The target is peptidyl-prolyl cis-trans isomerase C from Poriferisphaera corsica.

Target sequence: MARAVASHILVSTEAEALELKKEIDAGVSSFADLAKQKSQCPSGRAGGSLGEFGQGDMVPEFDAVVFGDIELGKVSEPVKTQFGYHLLIVEKRIG

Starting binder: SMNNLLKKLRKFAKFVYEAFERGIKDDEVLKIIIKKMDLIFENPKSKYEANFVYFEIKTEFKKLGAKKLIEAVEKLHEKYKEKFKNQQ

This is the structural model for those sequences.
Amino acid sequence: MARAVASHILVSTEAEALELKKEIDAGVSSFADLAKQKSQCPSGRAGGSLGEFGQGDMVPEFDAVVFGDIELGKVSEPVKTQFGYHLLIVEKRIG
Amino acid sequence: SMNNLLKKLRKFAKFVYEAFERGIKDDEVLKIIIKKMDLIFENPKSKYEANFVYFEIKTEFKKLGAKKLIEAVEKLHEKYKEKFKNQQ
């Protein structure tokens, strides 16, 4: 069964997610620092880290990105879920 | 609503963090944390919401080195995974 290690930032709007992605891609801010400043989830204090989880554990939209072909360490486009808008980074895929 | 779940989750995480920051780690405080955590696990309406809550709380406990609380959240997660196994 496939597993991954990933981090996320959860914000309320797509516009906010896009703004944060631009900052990260431009090297102005780190993913971890923006997670601490902006994420609506407790994991933001840990730089957005969710640790290790299995394929199928998260909602389908999140799951599709994490176990898809996004380059490790690259910040995703905003991902809409029932929780809001996520930016994702996959550190590792296992299996 | 989902905003309500996130609000409860943030309140819980803050409570745990403040207790540990003050060095209040005795068994009575751990029992209170576990009781509050159990109430949060009543809110999710799907396995995906329950998994979301689980990973967010576990990440908090791991950062704090809270071994007993990690064990407790694992047990609650398994309990609530079984709850959703036979639904829709």
């Amino acid at each position: 069964m496939a597993r991954a290690v990933a981090s996320h930032i959860l914000v309320s709007t797509e516009a906010e997610a896009l703004e944060l992605k631009k900052e990260i891609d431009a090297g102005v801010s780190s993913f971890a620092d923006l997670a601490k400043q902006k994420s609506q989830c407790p994991s933001g204090r840990a730089g957005g880290s969710l640790g290790e989880f299995g394929q199928g554990d998260m909602v389908p939209e999140f799951d599709a990105v994490v176990f898809g072909d996004i380059e490790l360490g690259k910040v995703s486009e905003p991902v809409k879920t029932q929780f809001g808008y996520h930016l994702l980074i996959v550190e590792k895929r296992i299996g | 609503s989902m905003n309500n779940l996130l609000k409860k989750l943030r309140k819980f995480a803050k409570f745990v963090y403040e207790a540990f920051e003050r060095g209040i780690k005795d068994d009575e405080v751990l029992k209170i944390i576990i009781k509050k955590m159990d109430l949060i696990f009543e809110n999710p309406k799907s396995k995906y919401e329950a998994n979301f809550v689980y990973f967010e709380i576990k990440t908090e406990f791991k950062k704090l080195g809270a071994k007993k609380l990690i064990e407790a959240v694992e047990k609650l997660h398994e309990k609530y995974k079984e709850k959703f196994k036979n639904q829709q």

All structures and binding effects here are model predictions, and experiments might show otherwise.

The first candidate is N51->L + F52->Y + F55->W, in the binder's third helix. N51 hydrogen-bonds to the backbone of target D57, F52 lies against target C41 and F83, and F55 covers target F53, D57 and M58. If these mutations are made, the binder is predicted to bind far worse than the starting design, which remains the reference. No reliable pose emerges; the larger rings may crowd the site.

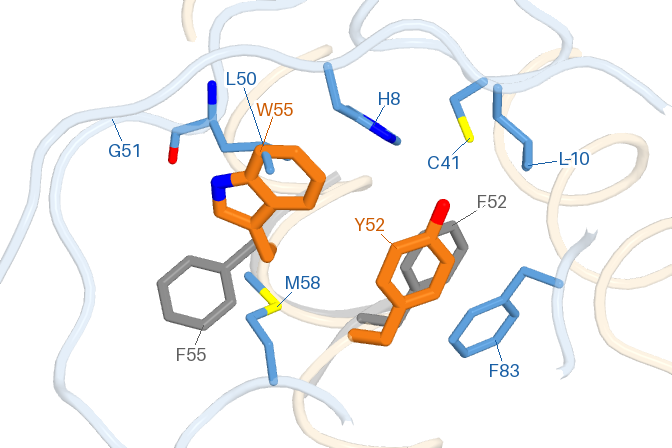
F55->W and F52->Y on the reference pose near target C41, M58 and F83, with old side chains gray, new ones orange and target residues blue. Throughout, dashed lines are the polar contacts of just the one model drawn; the text goes by what most predictions agree on, which may be fewer bonds.

In R10->K + E49->I + N51->Q, the original R10 and N51 bond to the target backbone at Q40 and D57, while E49 grazes target Q82 and F83. Together the mutations give a severely compromised predicted affinity. The binder's placement is uncertain, so the cause cannot be traced.

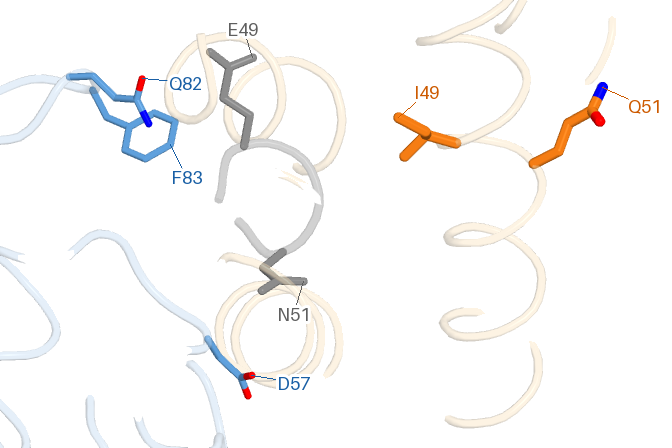
N51->Q and E49->I on the reference pose near target D57, Q82 and F83.

E56->N shortens a side chain that hydrogen-bonds to target H8 and S43 and touches target C41 and P42. Introduced into the reference, it produces a predicted gain in binding and is carried forward. N56 gives up the proline contact but keeps both hydrogen-bond partners, suggesting that a compact, neutral amide suits this polar spot.

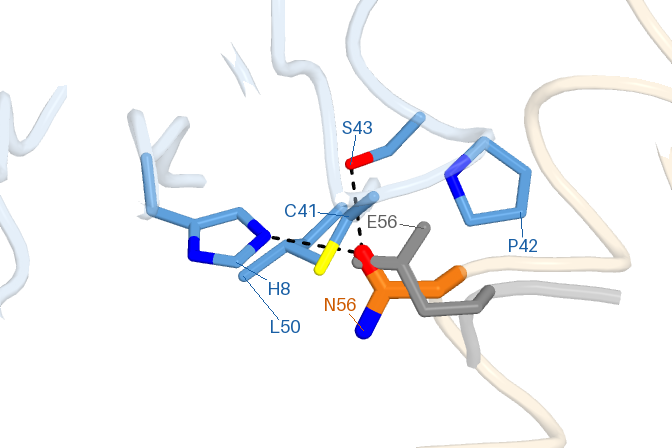
E56->N beside target H8, C41 and S43.

T59->Y replaces a threonine that bonds to the backbone of target S49 and touches target L50. Per the model, it lowers affinity. The ring rests on target A46 and S49, which apparently does not repay the lost hydrogen bond.

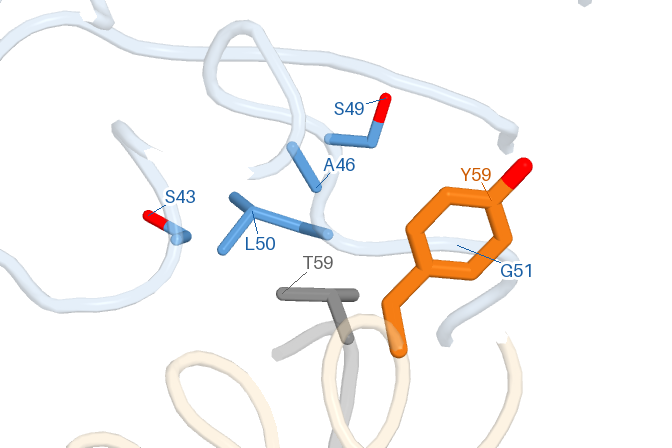
T59->Y beside target A46, S49 and L50.

Next comes K14->R + Y17->R + F52->A + F55->Y. Binder K14 skims target R45 and Y17 leans on it, while the phenylalanines cover target residues including M58 and F83. In simulations, this candidate binds far less favorably than the reference and finds no dependable pose. Losing the F52 ring is a plausible, unisolated cause.

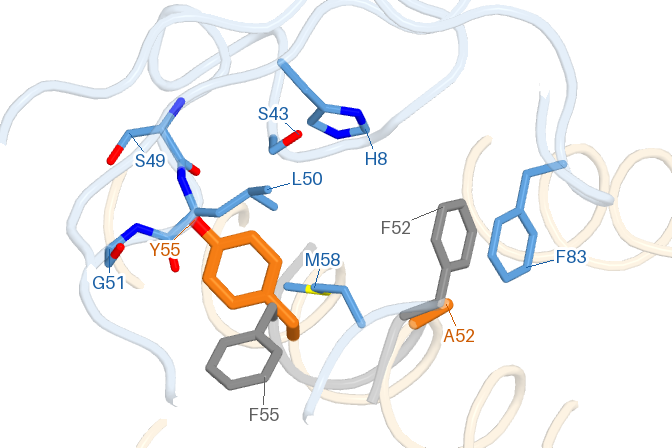
F55->Y and F52->A on the reference pose near target H8, M58 and F83.

K63->E reverses the charge of a residue resting on target A46. With this mutation the binder is expected to bind better, and it becomes the reference. E63 keeps that contact, and binder K47 gains a hydrogen bond to the backbone of target G56. Replacing a positive charge near target R45 probably relieves repulsion.

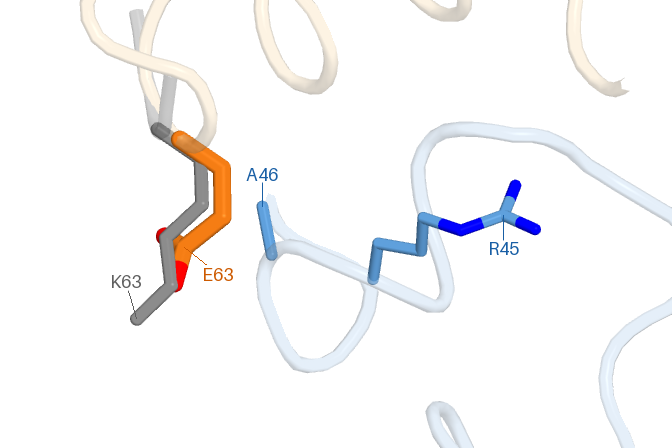
K63->E beside target R45 and A46.

L9->W enlarges a first-helix leucine seated against target P42. The resulting computed affinity is badly compromised. W9 hardly reaches the proline, and binder L6 loses target L10, as though the bulky ring shifts the helix.

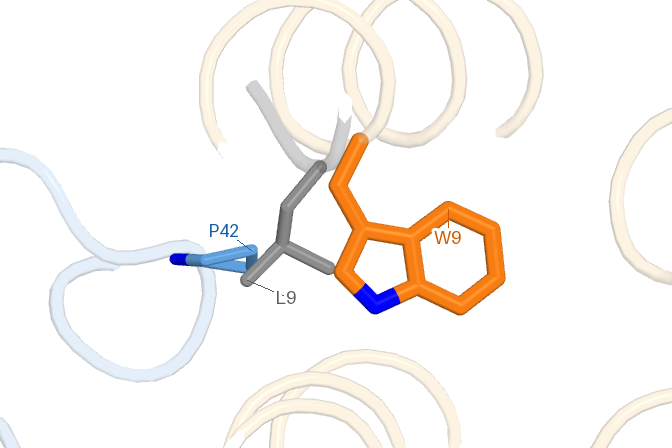
L9->W beside target P42.

N56->M removes the amide that bonds to target H8 and S43. It produces a large loss in predicted binding. Methionine still touches both residues but bonds to neither, implying that filling the space is not enough.

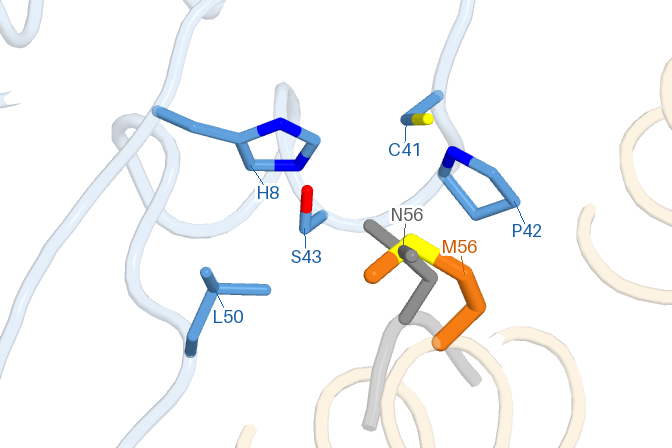
N56->M beside target H8, C41 and S43.

L6->K + Y17->F + K47->E alters the residues contacting target L10, R45 and G56, respectively. Per the model, affinity drops sharply, and no trustworthy complex forms. Placing a charge against hydrophobic target L10 could contribute.

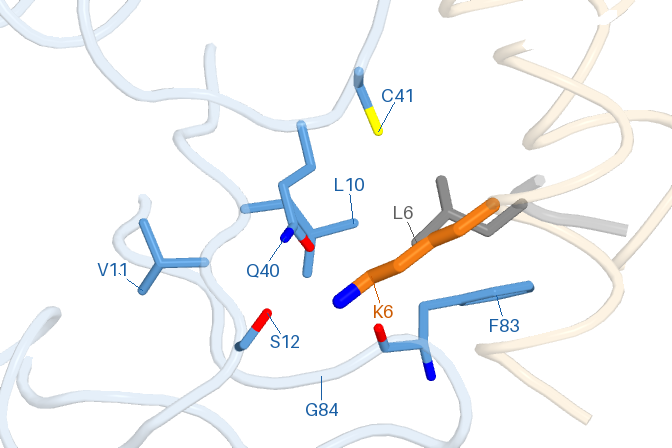
L6->K on the reference pose near target L10, Q40 and F83.

L6->Y + Y17->F + N56->W + E60->S changes the packing against target L10 and R45, the amide at target H8 and S43, and a salt bridge to target R45. The simulated candidate binds far less favorably than the reference. Its pose is unresolved, though tryptophan seems a poor fit for the small polar site.

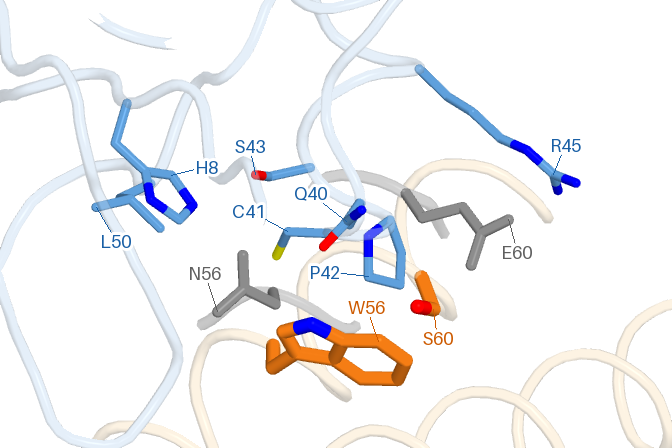
N56->W and E60->S near target H8, S43 and R45.

In F52->I + N56->K + E63->D, the outgoing F52 touches target L10, C41 and F83, N56 bonds to target H8 and S43, and E63 meets target A46. If all three are changed, predicted binding is far worse. With no credible pose, contacts cannot explain the result.

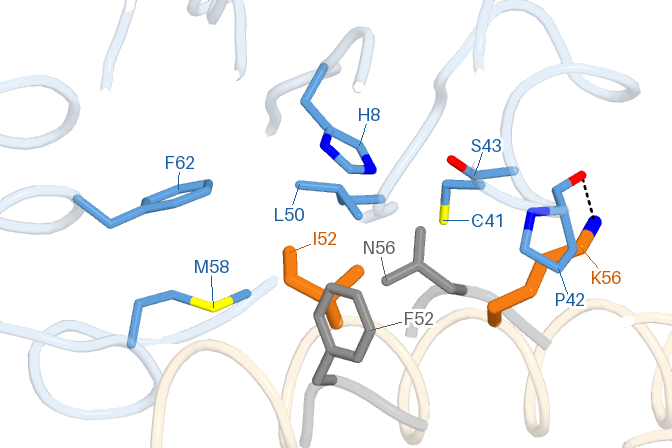
N56->K and F52->I near target H8, C41 and M58.

L9->Y returns to the leucine against target P42. It gives a greatly reduced modelled affinity. Like tryptophan, tyrosine only brushes the proline, so this position seems to prefer a smaller aliphatic side chain.

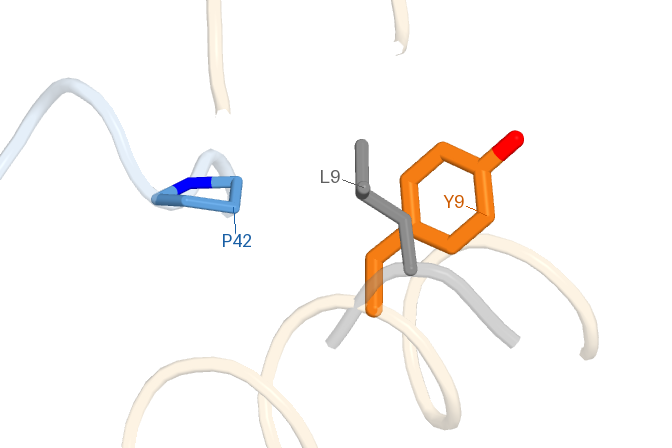
L9->Y beside target P42.

E60->Q neutralizes the glutamate that lies on target P42 and pairs with target R45. Introduced into the reference, it produces a predicted loss in binding. Q60 makes no lasting contact, and binder N56 loses its bond to target H8. The charge probably anchors this part of the helix.

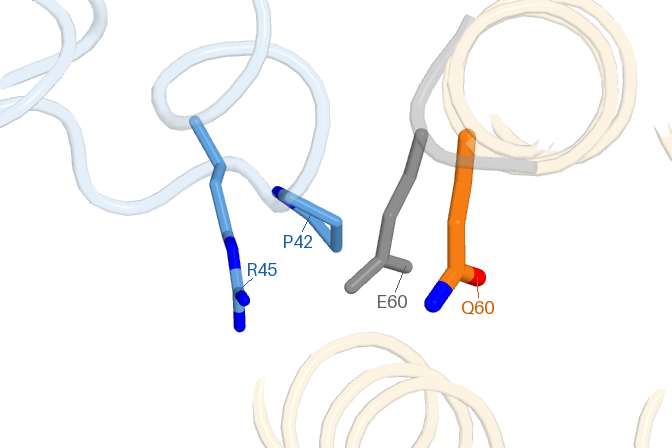
E60->Q beside target P42 and R45.

M2->L + N56->L + E60->L replaces a methionine on target Q82 and F83, along with the polar partners of target H8, S43 and R45. Per the model, this lowers affinity. L2 retains only target Q82, L56 sits against target C41 and L50 without hydrogen bonds, and L60 disengages. The lost polar interactions are a likely cause.

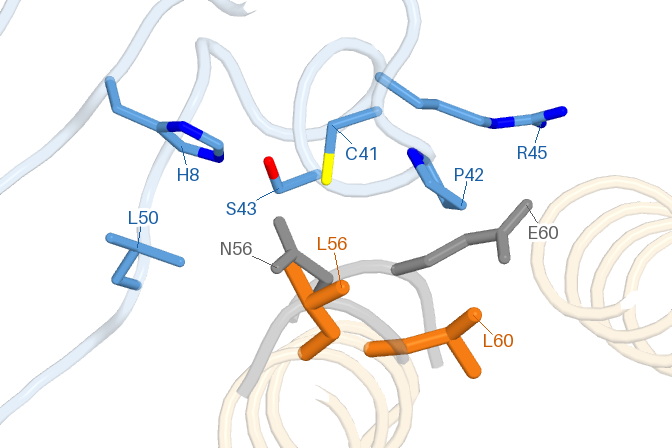
N56->L and E60->L near target C41, R45 and L50.

L9->Y + Y17->T + F55->L + N56->H changes residues that pack against target P42, R45, F53 and M58 or bond to target H8 and S43. In simulations, binding is much less favorable, with no well-defined pose. L9->Y was already very costly alone, so little can be inferred about the others.

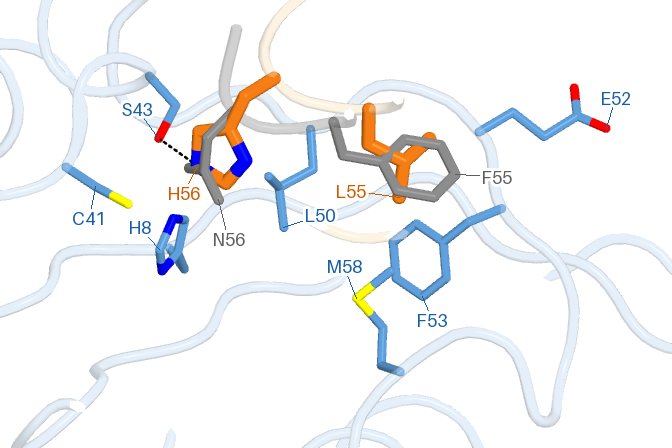
N56->H and F55->L near target H8, F53 and M58.

In N3->S + F55->Y + E60->D + E63->N, the original N3 has no stable partner, F55 covers target F53 and M58, E60 pairs with target R45, and E63 touches target A46. With these mutations the binder is expected to bind worse. Yet Y55 adds a hydrogen bond to target D57, D60 keeps the salt bridge and N63 keeps its contact, so the contacts offer no clear explanation.

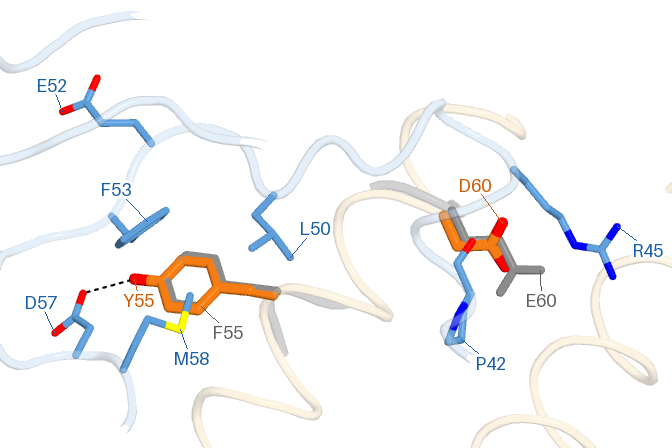
F55->Y and E60->D near target R45, F53 and D57.

K7->R + Y17->A + T59->S changes a lysine without a steady contact, the ring on target R45, and the threonine bonded to the backbone of target S49. The combination gives an improved predicted affinity and becomes the reference. S59 keeps the bond and touches target S43. A17 still meets target R45, which gains a salt bridge with binder E21 and packing from binder L64. Removing the ring may give that arginine room, although no mutation is tested alone.

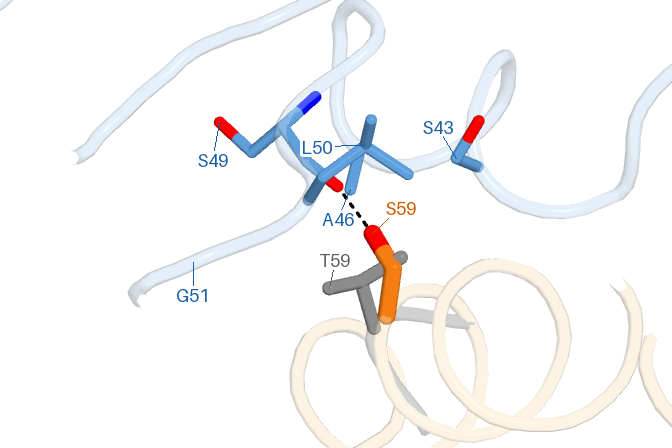
T59->S beside target S43, S49 and L50.

In N3->H + A13->G + F55->L + K58->R, neither N3 nor K58 starts with a persistent contact, while A13 touches target P42 and F55 covers target F53, D57 and M58. The set produces a computed gain in binding and is kept. R58 hydrogen-bonds to the target backbone at L50 and E52, L55 retains target F53 and M58, G13 makes only glancing contact, and the binder's E21 salt bridge disappears. The new backbone bonds may outweigh the losses, but the credit cannot be divided.

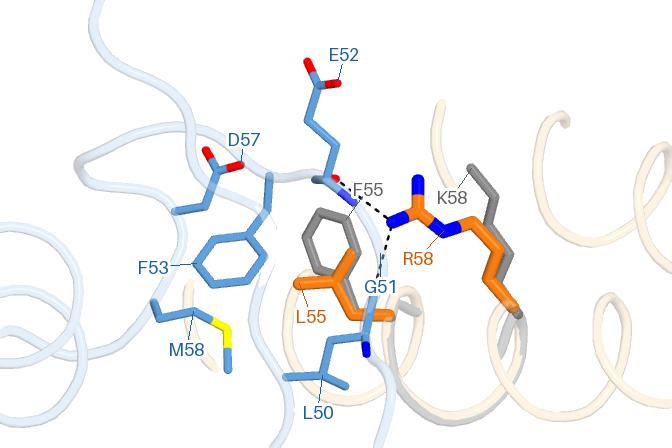
F55->L and K58->R near target L50, E52, F53 and M58.

This candidate is the best overall, with a confidently modelled interface and far better predicted binding than the start. It carries N3->H + K7->R + A13->G + Y17->A + F55->L + E56->N + K58->R + T59->S + K63->E.

Final binder: SMHNLLRKLRKFGKFVAEAFERGIKDDEVLKIIIKKMDLIFENPKSKYEANFVYLNIRSEFKELGAKKLIEAVEKLHEKYKEKFKNQQ

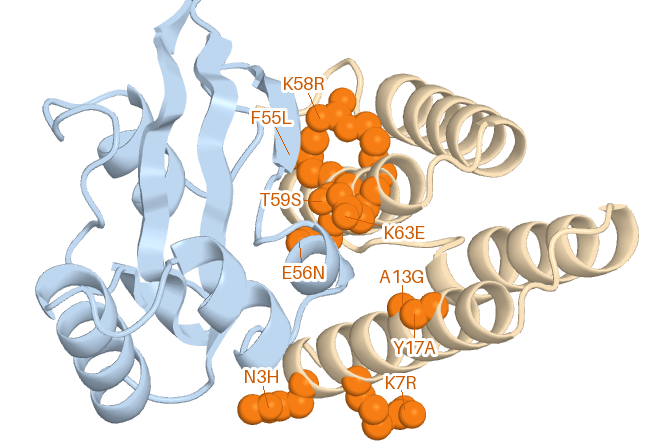
The final complex, with the target pale blue, the binder pale orange and side chains that differ from the start as orange spheres.

The predictions favor a binder whose third helix carries most of the interface. Its hydrophobic side chains Y48, F52 and L55 cover the target around F53, M58 and F83, while its K47 and N51 bond to the target backbone. On the first helix, M2 and L6 add packing, and L9 fits against target P42.

Single mutations give the firmest guidance on polar positions: a small neutral amide at binder position 56 for target H8 and S43, and negative charge at binder positions 60 and 63 near target R45. Arginine at binder position 58, serine at 59 and alanine at 17 are favored only as parts of combinations. The predictions argue against large aromatic rings at binder positions 9 and 59, hydrophobic replacements at 56, and removing the charge at 60.